Substitutions in a minibinder against a mycobacterial YncE family protein

The starting design is an 83-residue minibinder that lays a short strand along a strand of its target, a YncE family protein from Mycolicibacterium hassiacum, and rests a helix on the neighbouring surface.

Target: MLVSISPDEEYFYLLRAGFAVEMATIDDGEPILGIIVPGAIPGALAAGPSGHVAYALSGEEQALYRLDFDNRTRDSLQLGVAPRRVVATDNYVFVGHDTQLSVVDVRSWTVISTLPLAAGTRDMALSADGSYLYVAGHQVVQVFSVADLVARVETEVAV

Starting binder: SPPSDMEIPITDALRAAARRATEEFLRGRPPDDPAHWVRLTFRELRRVAPDLPDDALAAIIRVLGPRGLSFYVDEYVRRRLRQ

Backbone model:
């Protein structure tokens, strides 16, 4: 899968051979920079909205990877269940599974909530303005308000 | 404060609309233009579901269409909203 950072962006991200996420220059003479994601899931790749950050999923490790192409670093986060799809905002990463949705806070780099999914995740996308999350199963599309997702998280974490 | 947990069923009418779009796409040559397939499918789904927002139709297309077309669906919606 190919993801462009912006309409006039000279860089894009691609998953090669199931294990390397590369940031590539479209123009001549610029290096291709790659970061290994062990057991990367094809088609499960999200560009961060800003900077040179991408998110990928490892099926083998059941993990979310944050890939920083400026610093050439990777951070993994264990999810504990098999992931299927990923989308990202500046502040949150959403991971769709077969029976649940994981909410990851980018700043703390932790899973801050899980919510049940009735129909699983065949695909997932944010609305164009980022205010809604569409989790598309085979029979039904579930729609979540992003603001309500993060408000529920704050309530659940408070003890 | 109630959550907006809304569900959009993928009805037989929506599935039939997607099939009609695919049939029209295959009659037009060449069938190697994914953006054209997306446009036709969006049009046919809109006829059946006039009140759903573009992002909802895009989510339905992601389920009903071939898996390799998600990029083209996202780009189509982005272009429509930027106009």
């Amino acid at each position: 899968m190919l993801v462009s950072i912006s309409p006039d962006e000279e860089y894009f991200y691609l998953l090669r051979a199931g294990f390397a996420v590369e940031m590539a220059t479209i123009d001549d003479g610029e290096p291709i920079l790659g970061i290994i994601v062990p057991g990367a899931i094809p088609g499960a790749l999200a560009a961060g909205p800003s900077g040179h950050v991408a998110y990928a999923l490892s099926g083998e490790e059941q993990a979310l990877y944050r890939l920083d192409f400026d610093n050439r670093t990777r951070d993994s986060l264990q999810l504990g269940v098999a992931p299927r799809r990923v989308v990202a905002t500046d502040n949150y990463v959403f991971v769709g599974h077969d029976t649940q949705l994981s909410v990851v806070d980018v700043r703390s780099w932790t899973v801050i909530s899980t919510l049940p999914l009735a129909a699983g995740t065949r695909d997932m996308a944010l609305s164009a303005d980022g205010s809604y999350l569409y989790v598309a199963g085979h029979q039904v599309v579930q729609v979540f308000s992003v603001a309500d997702l993060v408000a529920r998280v704050e309530t659940e974490v408070a003890v | 404060s109630p959550p907006s947990d809304m569900e959009i069923p993928i009805t037989d009418a929506l599935r039939a609309a997607a099939r009609r779009a695919t049939e029209e796409f295959l009659r037009g040559r060449p069938p190697d233009d994914p953006a054209h397939w997306v446009r036709l499918t969006f049009r046919e789904l809109r006829r059946v579901a006039p009140d759903l927002p573009d992002d909802a139709l895009a989510a339905i297309i992601r389920v009903l269409g071939p898996r390799g077309l998600s990029f083209y669906v996202d780009e189509y919606v982005r272009r429509r909203l930027r106009q």

Binder M6, I8 and I10 make backbone hydrogen bonds with target V143, V141 and Q139. The binder's third helix, including D55, A56, A59, R62 and V63, lies across target R122, D123, Y134 and A136. All structures and effects here come from a computer model's assessment of the interface, not from measurement.

Substitutions always refer to the binder. Each mutant is built on and compared with the parent, the best design up to that point.

Q: What do D55Q, V63Y and L81V do together?

A: They are predicted to impair binding greatly, and the model finds no reliable pose. In the parent, D55 hydrogen-bonds to the backbone of target A128, L81 touches that same residue, and V63 nestles against target R122, A136, G137 and H138. Tyrosine may be too bulky there, but any of the three could be responsible.

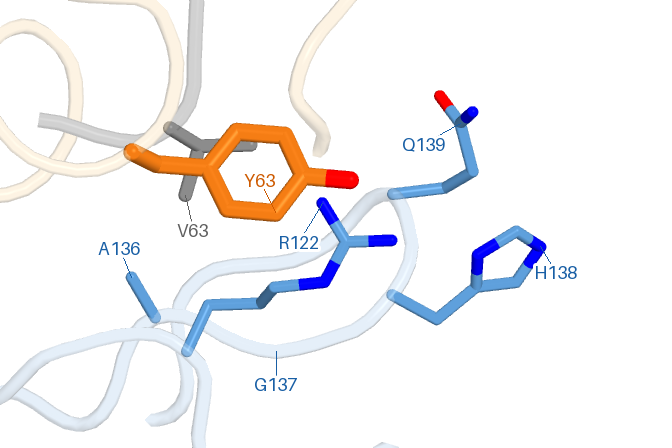
V63Y near target R122, A136 and H138, with the old side chain gray, the new one orange and target residues blue. Here and below, any dashes link polar atoms that lie close in one sampled model; only those that persist from model to model count as bonds in the text.

Q: And V63Q alone?

A: This is a large predicted loss, again with no dependable pose. Valine is compact and nonpolar, and a longer, polar glutamine probably cannot fit so close to the target backbone.

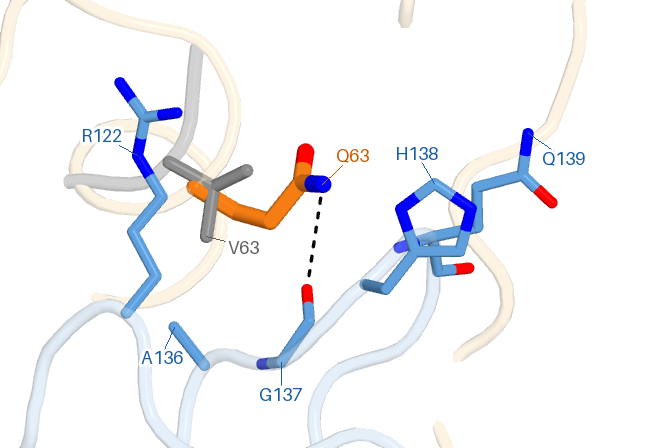
V63Q near target R122, A136, G137 and H138.

Q: How does R62S with L81N fare?

A: The mutant is predicted to bind more weakly. Serine still touches target D123 but loses arginine's salt bridge to it and the contact with target A125. N81 only grazes target A128, and binder V63 loses its packing against target R122. The missing charge pair is a plausible cause, though it is not isolated.

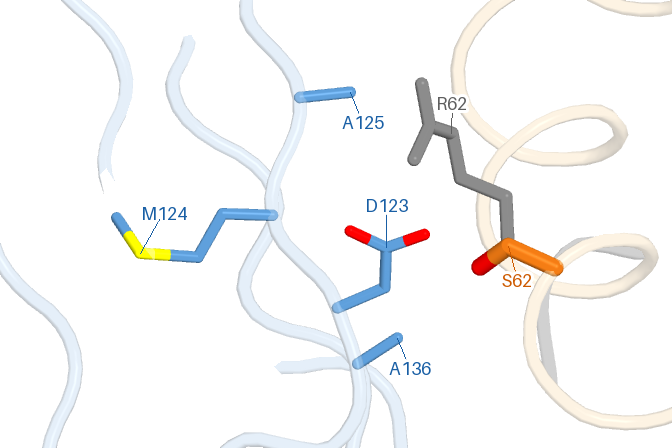
R62S beside target D123 and A125.

Q: What follows from R15H, A59G and V63L?

A: Binding is far less likely, by the model, which cannot settle on a pose. The parent's R15 hydrogen-bonds to the backbone of target H138, and A59 sits against target Y134 and V141. Glycine removes that methyl group and can loosen a helix. Leucine, like tyrosine and glutamine, is larger than valine, which fits the idea of limited room at 63.

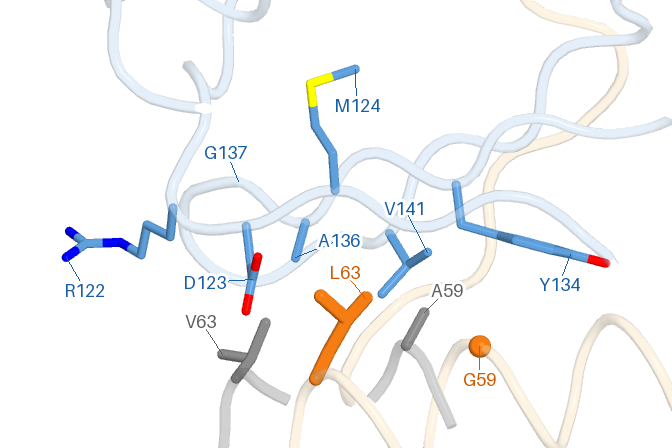
V63L and A59G near target R122, Y134, A136 and V141.

Q: What about S4D, A56Q and R67K?

A: The set is predicted to impair binding. Loop residue 4 gives up its faint contact with target V143 and F144, while Q56 still touches target Y134. R67 sits near the like charges of target R85 and R122, whereas K67 rests against R122. Other contacts come and go, leaving no clear culprit.

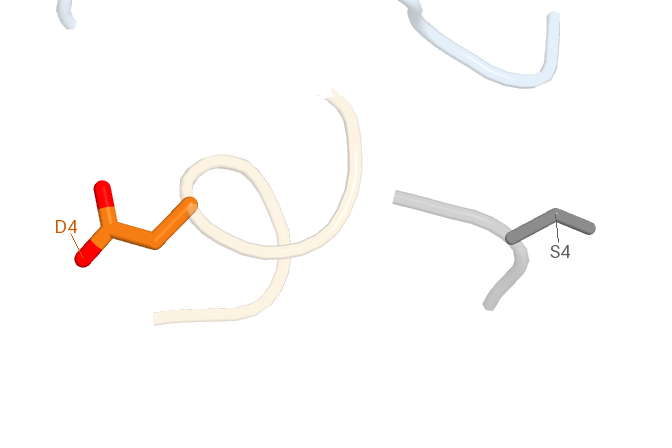
S4D, with the old binder laid onto the new pose and no target residue near enough to draw.

Q: What is the effect of R15E, in the first helix?

A: It is predicted to improve binding, and the mutant becomes the parent. Glutamate loses the hydrogen bond to target H138 and only brushes target Q139. However, binder R62 and G65 gain backbone hydrogen bonds to target R122, amid some reshuffled packing. Reversing the charge may let the binder settle better against this arginine-bearing surface.

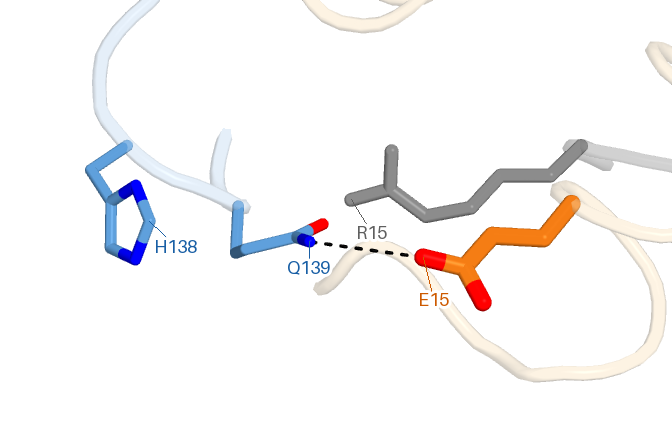
R15E near target H138 and Q139.

Q: How do D5S, I8D and E15D compare?

A: They bring a large predicted loss, with no trustworthy pose. In this parent, D5 forms a salt bridge with target R152, and I8 pairs with target V141 while covering both it and V143. Aspartate is a poor strand former and is costly to bury against valines, so I8D is the natural suspect, although untested alone.

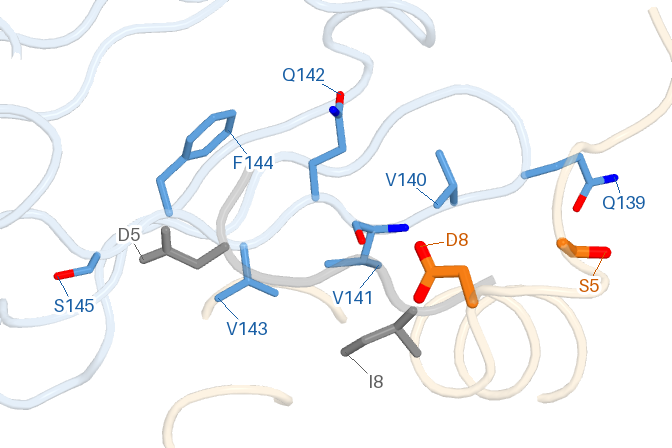
I8D and D5S near target V141, V143 and F144, with the mutant laid onto the parent's pose.

Q: What happens with D5L and E75L?

A: The model expects tighter binding, and both carry forward. Position 5 trades its salt bridge for contact with target Q142 and F144, whose ring suits a nonpolar neighbour. Position 75 has no consistent target contact before or after, but its helix gains some: binder F71 meets target V3, and binder R78 hydrogen-bonds to the backbone of target I5 and S6. Either substitution could contribute.

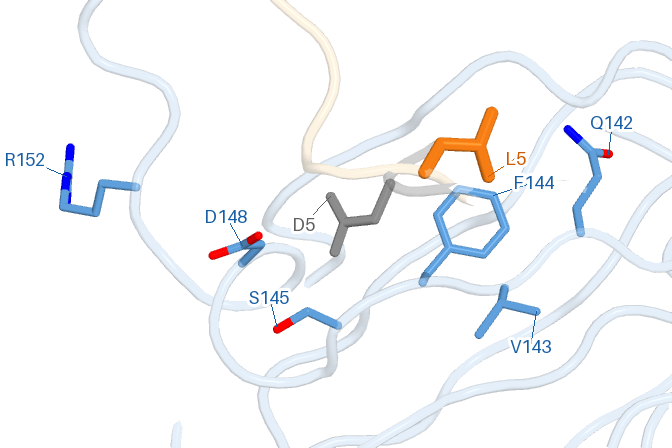
D5L near target Q142, F144 and R152.

Q: What do E7R and R82K yield?

A: The mutant is predicted to bind much more weakly. R7 keeps contact with target V140 and adds Q142, but K82 loses arginine's salt bridge to target E9, and binder R78 loses both its bonds to the target backbone. The fourth helix's grip seems to suffer, though the charge reversal at 7 may also matter.

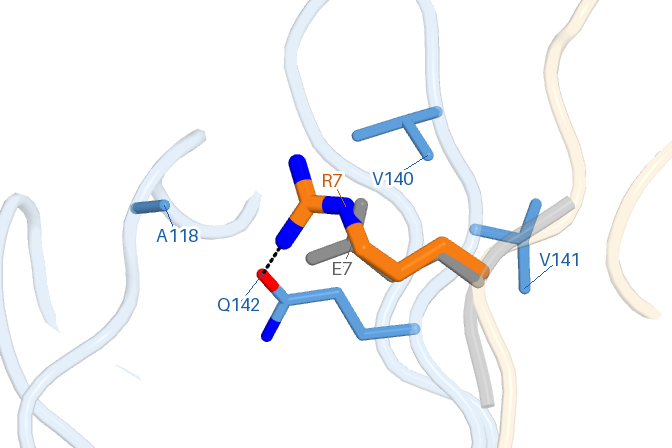
E7R beside target V140 and Q142.

Q: How about P9I, A56R and R62E?

A: A large loss is predicted, and no convincing pose emerges. The parent's P9 only skims target Q139 and V140. R62E would put a negative charge beside target D123, turning attraction into repulsion, and A56R puts a long side chain where alanine meets target Y134. Either could disrupt the fit.

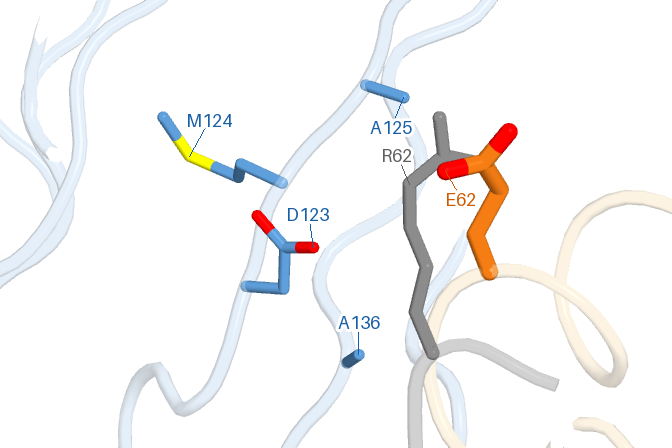
R62E near target D123 and A125, with the mutant laid onto the parent's pose.

Q: What comes of S4A, G65L and F71A?

A: The result is a predicted gain, and all three enter the parent. Position 4 exchanges a backbone hydrogen bond to target D148 for contact with target F144, while binder S1 reaches target L115 and binder P2 meets target D148 and L149. L65 loses glycine's bond to target R122, and A71 still touches target V3 and I5. Better nonpolar packing at the N-terminus may explain the gain, but credit cannot be divided.

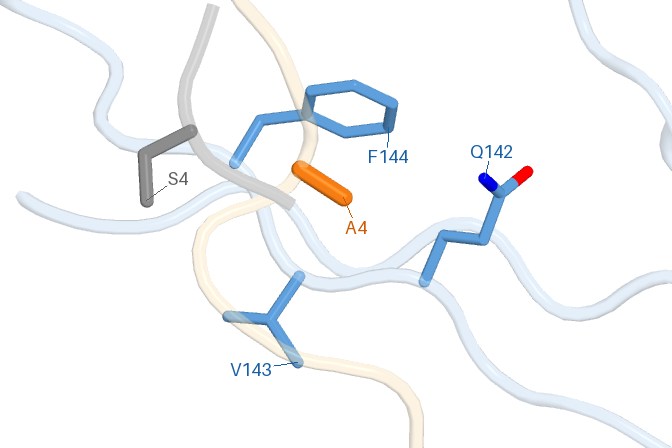
S4A near target V143 and F144, with the old binder laid onto the new pose.

Q: Where do A56S, R79Q and L81F lead?

A: They are predicted to impair binding severely. S56 largely loses alanine's contact with target Y134, Q79 loses a marginal one with target E9, and F81 still rests on target A128. Binder V63 also loses its hydrogen bond to target R122. A polar group at 56 or a bulky ring at 81 may unseat the helices.

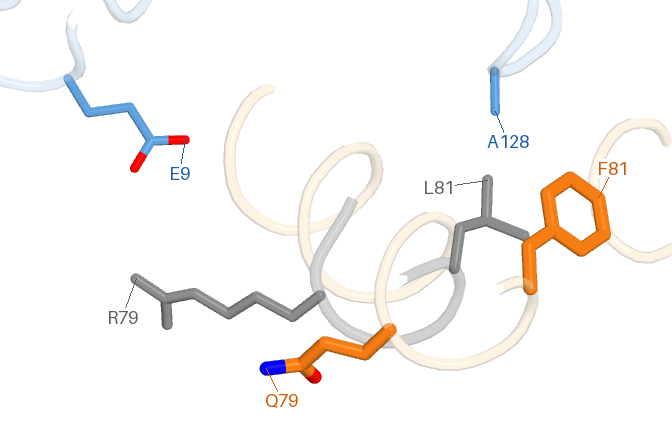
L81F and R79Q near target A128 and E9.

Q: What does P2K do?

A: Predicted binding is essentially unchanged, so the parent stays. Lysine keeps contact with target D148, without forming a salt bridge, and loses L149. This terminal loop position appears to have some latitude.

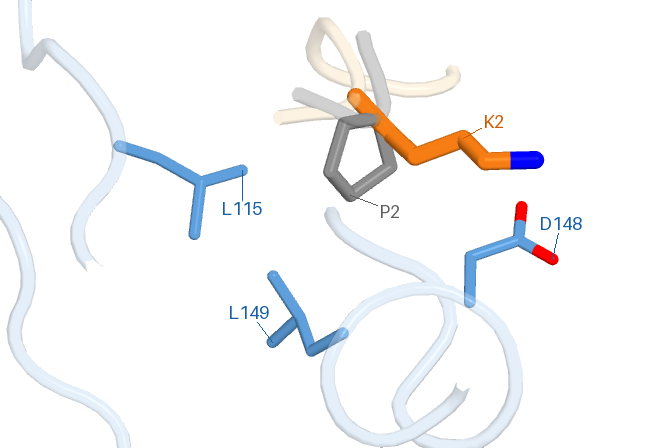
P2K near target D148 and L149.

Q: And M6F?

A: The model rates it about level with the parent, which is retained. Phenylalanine keeps both the backbone hydrogen bond and the packing with target V143, suggesting that either hydrophobic side chain serves.

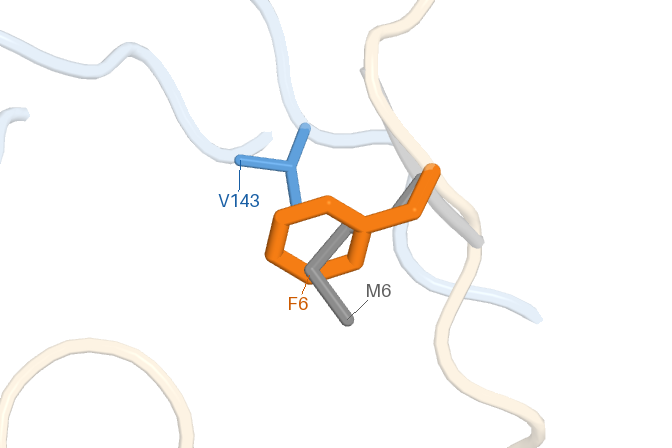
M6F beside target V143.

Q: How do P9E, A59G and R62H perform?

A: This mutant is much less likely to bind, by the model. H62 hydrogen-bonds to target D123 but lacks the salt bridge, G59 loses target Y134, and E9 of the binder stays peripheral. Binder V63 also loses its hold on target R122. Every replacement of R62 accompanies a predicted loss, though always alongside other substitutions.

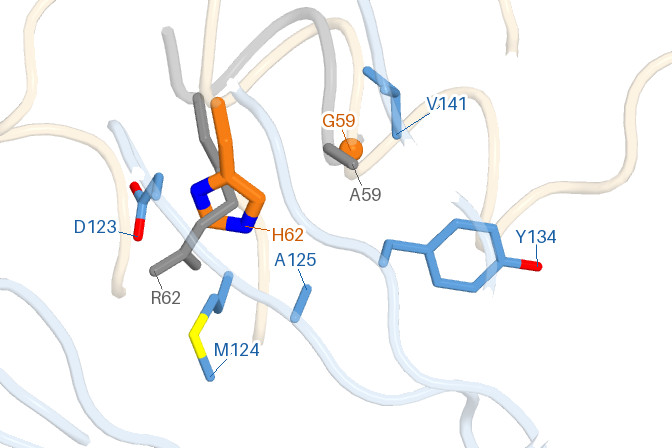
R62H and A59G near target D123, Y134 and V141.

Q: What is the result of I10M?

A: It is a large predicted loss. Methionine keeps isoleucine's contacts with target Q139, V140 and V141, so these do not explain it. Binder V63, however, loses its bond to target R122 and its contact with D123. Branched isoleucine may help hold the strand and helix in register.

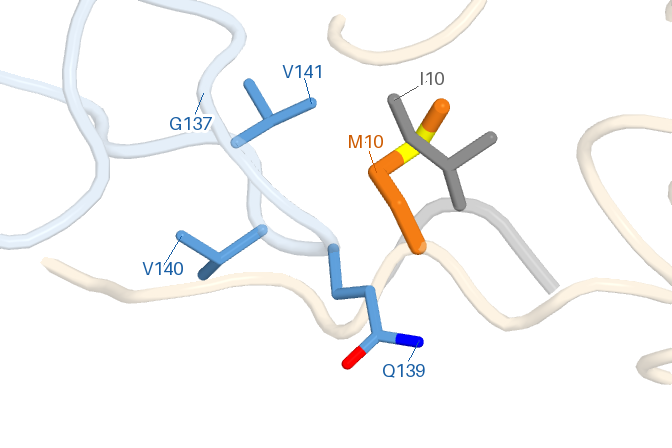
I10M beside target Q139, V140 and V141.

The best design overall carries S4A, D5L, R15E, G65L, F71A and E75L. It is predicted to bind much more tightly than the start, with a confidently modelled interface.

Final binder: SPPALMEIPITDALEAAARRATEEFLRGRPPDDPAHWVRLTFRELRRVAPDLPDDALAAIIRVLLPRGLSAYVDLYVRRRLRQ

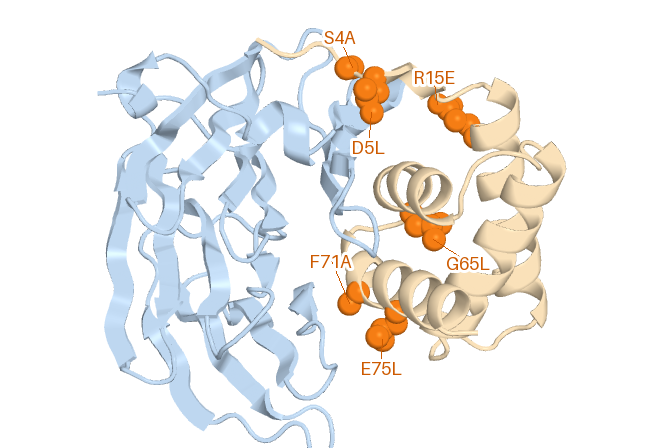
The whole final complex, with the target pale blue, the binder pale orange and side chains that differ from the start as orange spheres.

The predictions favor a binder strand paired with target Q139 to V143, with isoleucine at 10 and hydrophobic side chains at 6 and 8. They also favor nonpolar residues at 4 and 5 against target F144, and glutamate over arginine at 15. The third helix appears to need compact valine at 63, alanines at 56 and 59 against target Y134, and R62 paired with target D123. On the fourth helix, R78 and R82 engage target E9 and the nearby backbone.

The clearest changes to avoid are glutamine at 63 and methionine at 10. Evidence from combined substitutions also argues against other large residues at 63, charge at 8, glycine at 59, and giving up the salt bridges at 62 and 82.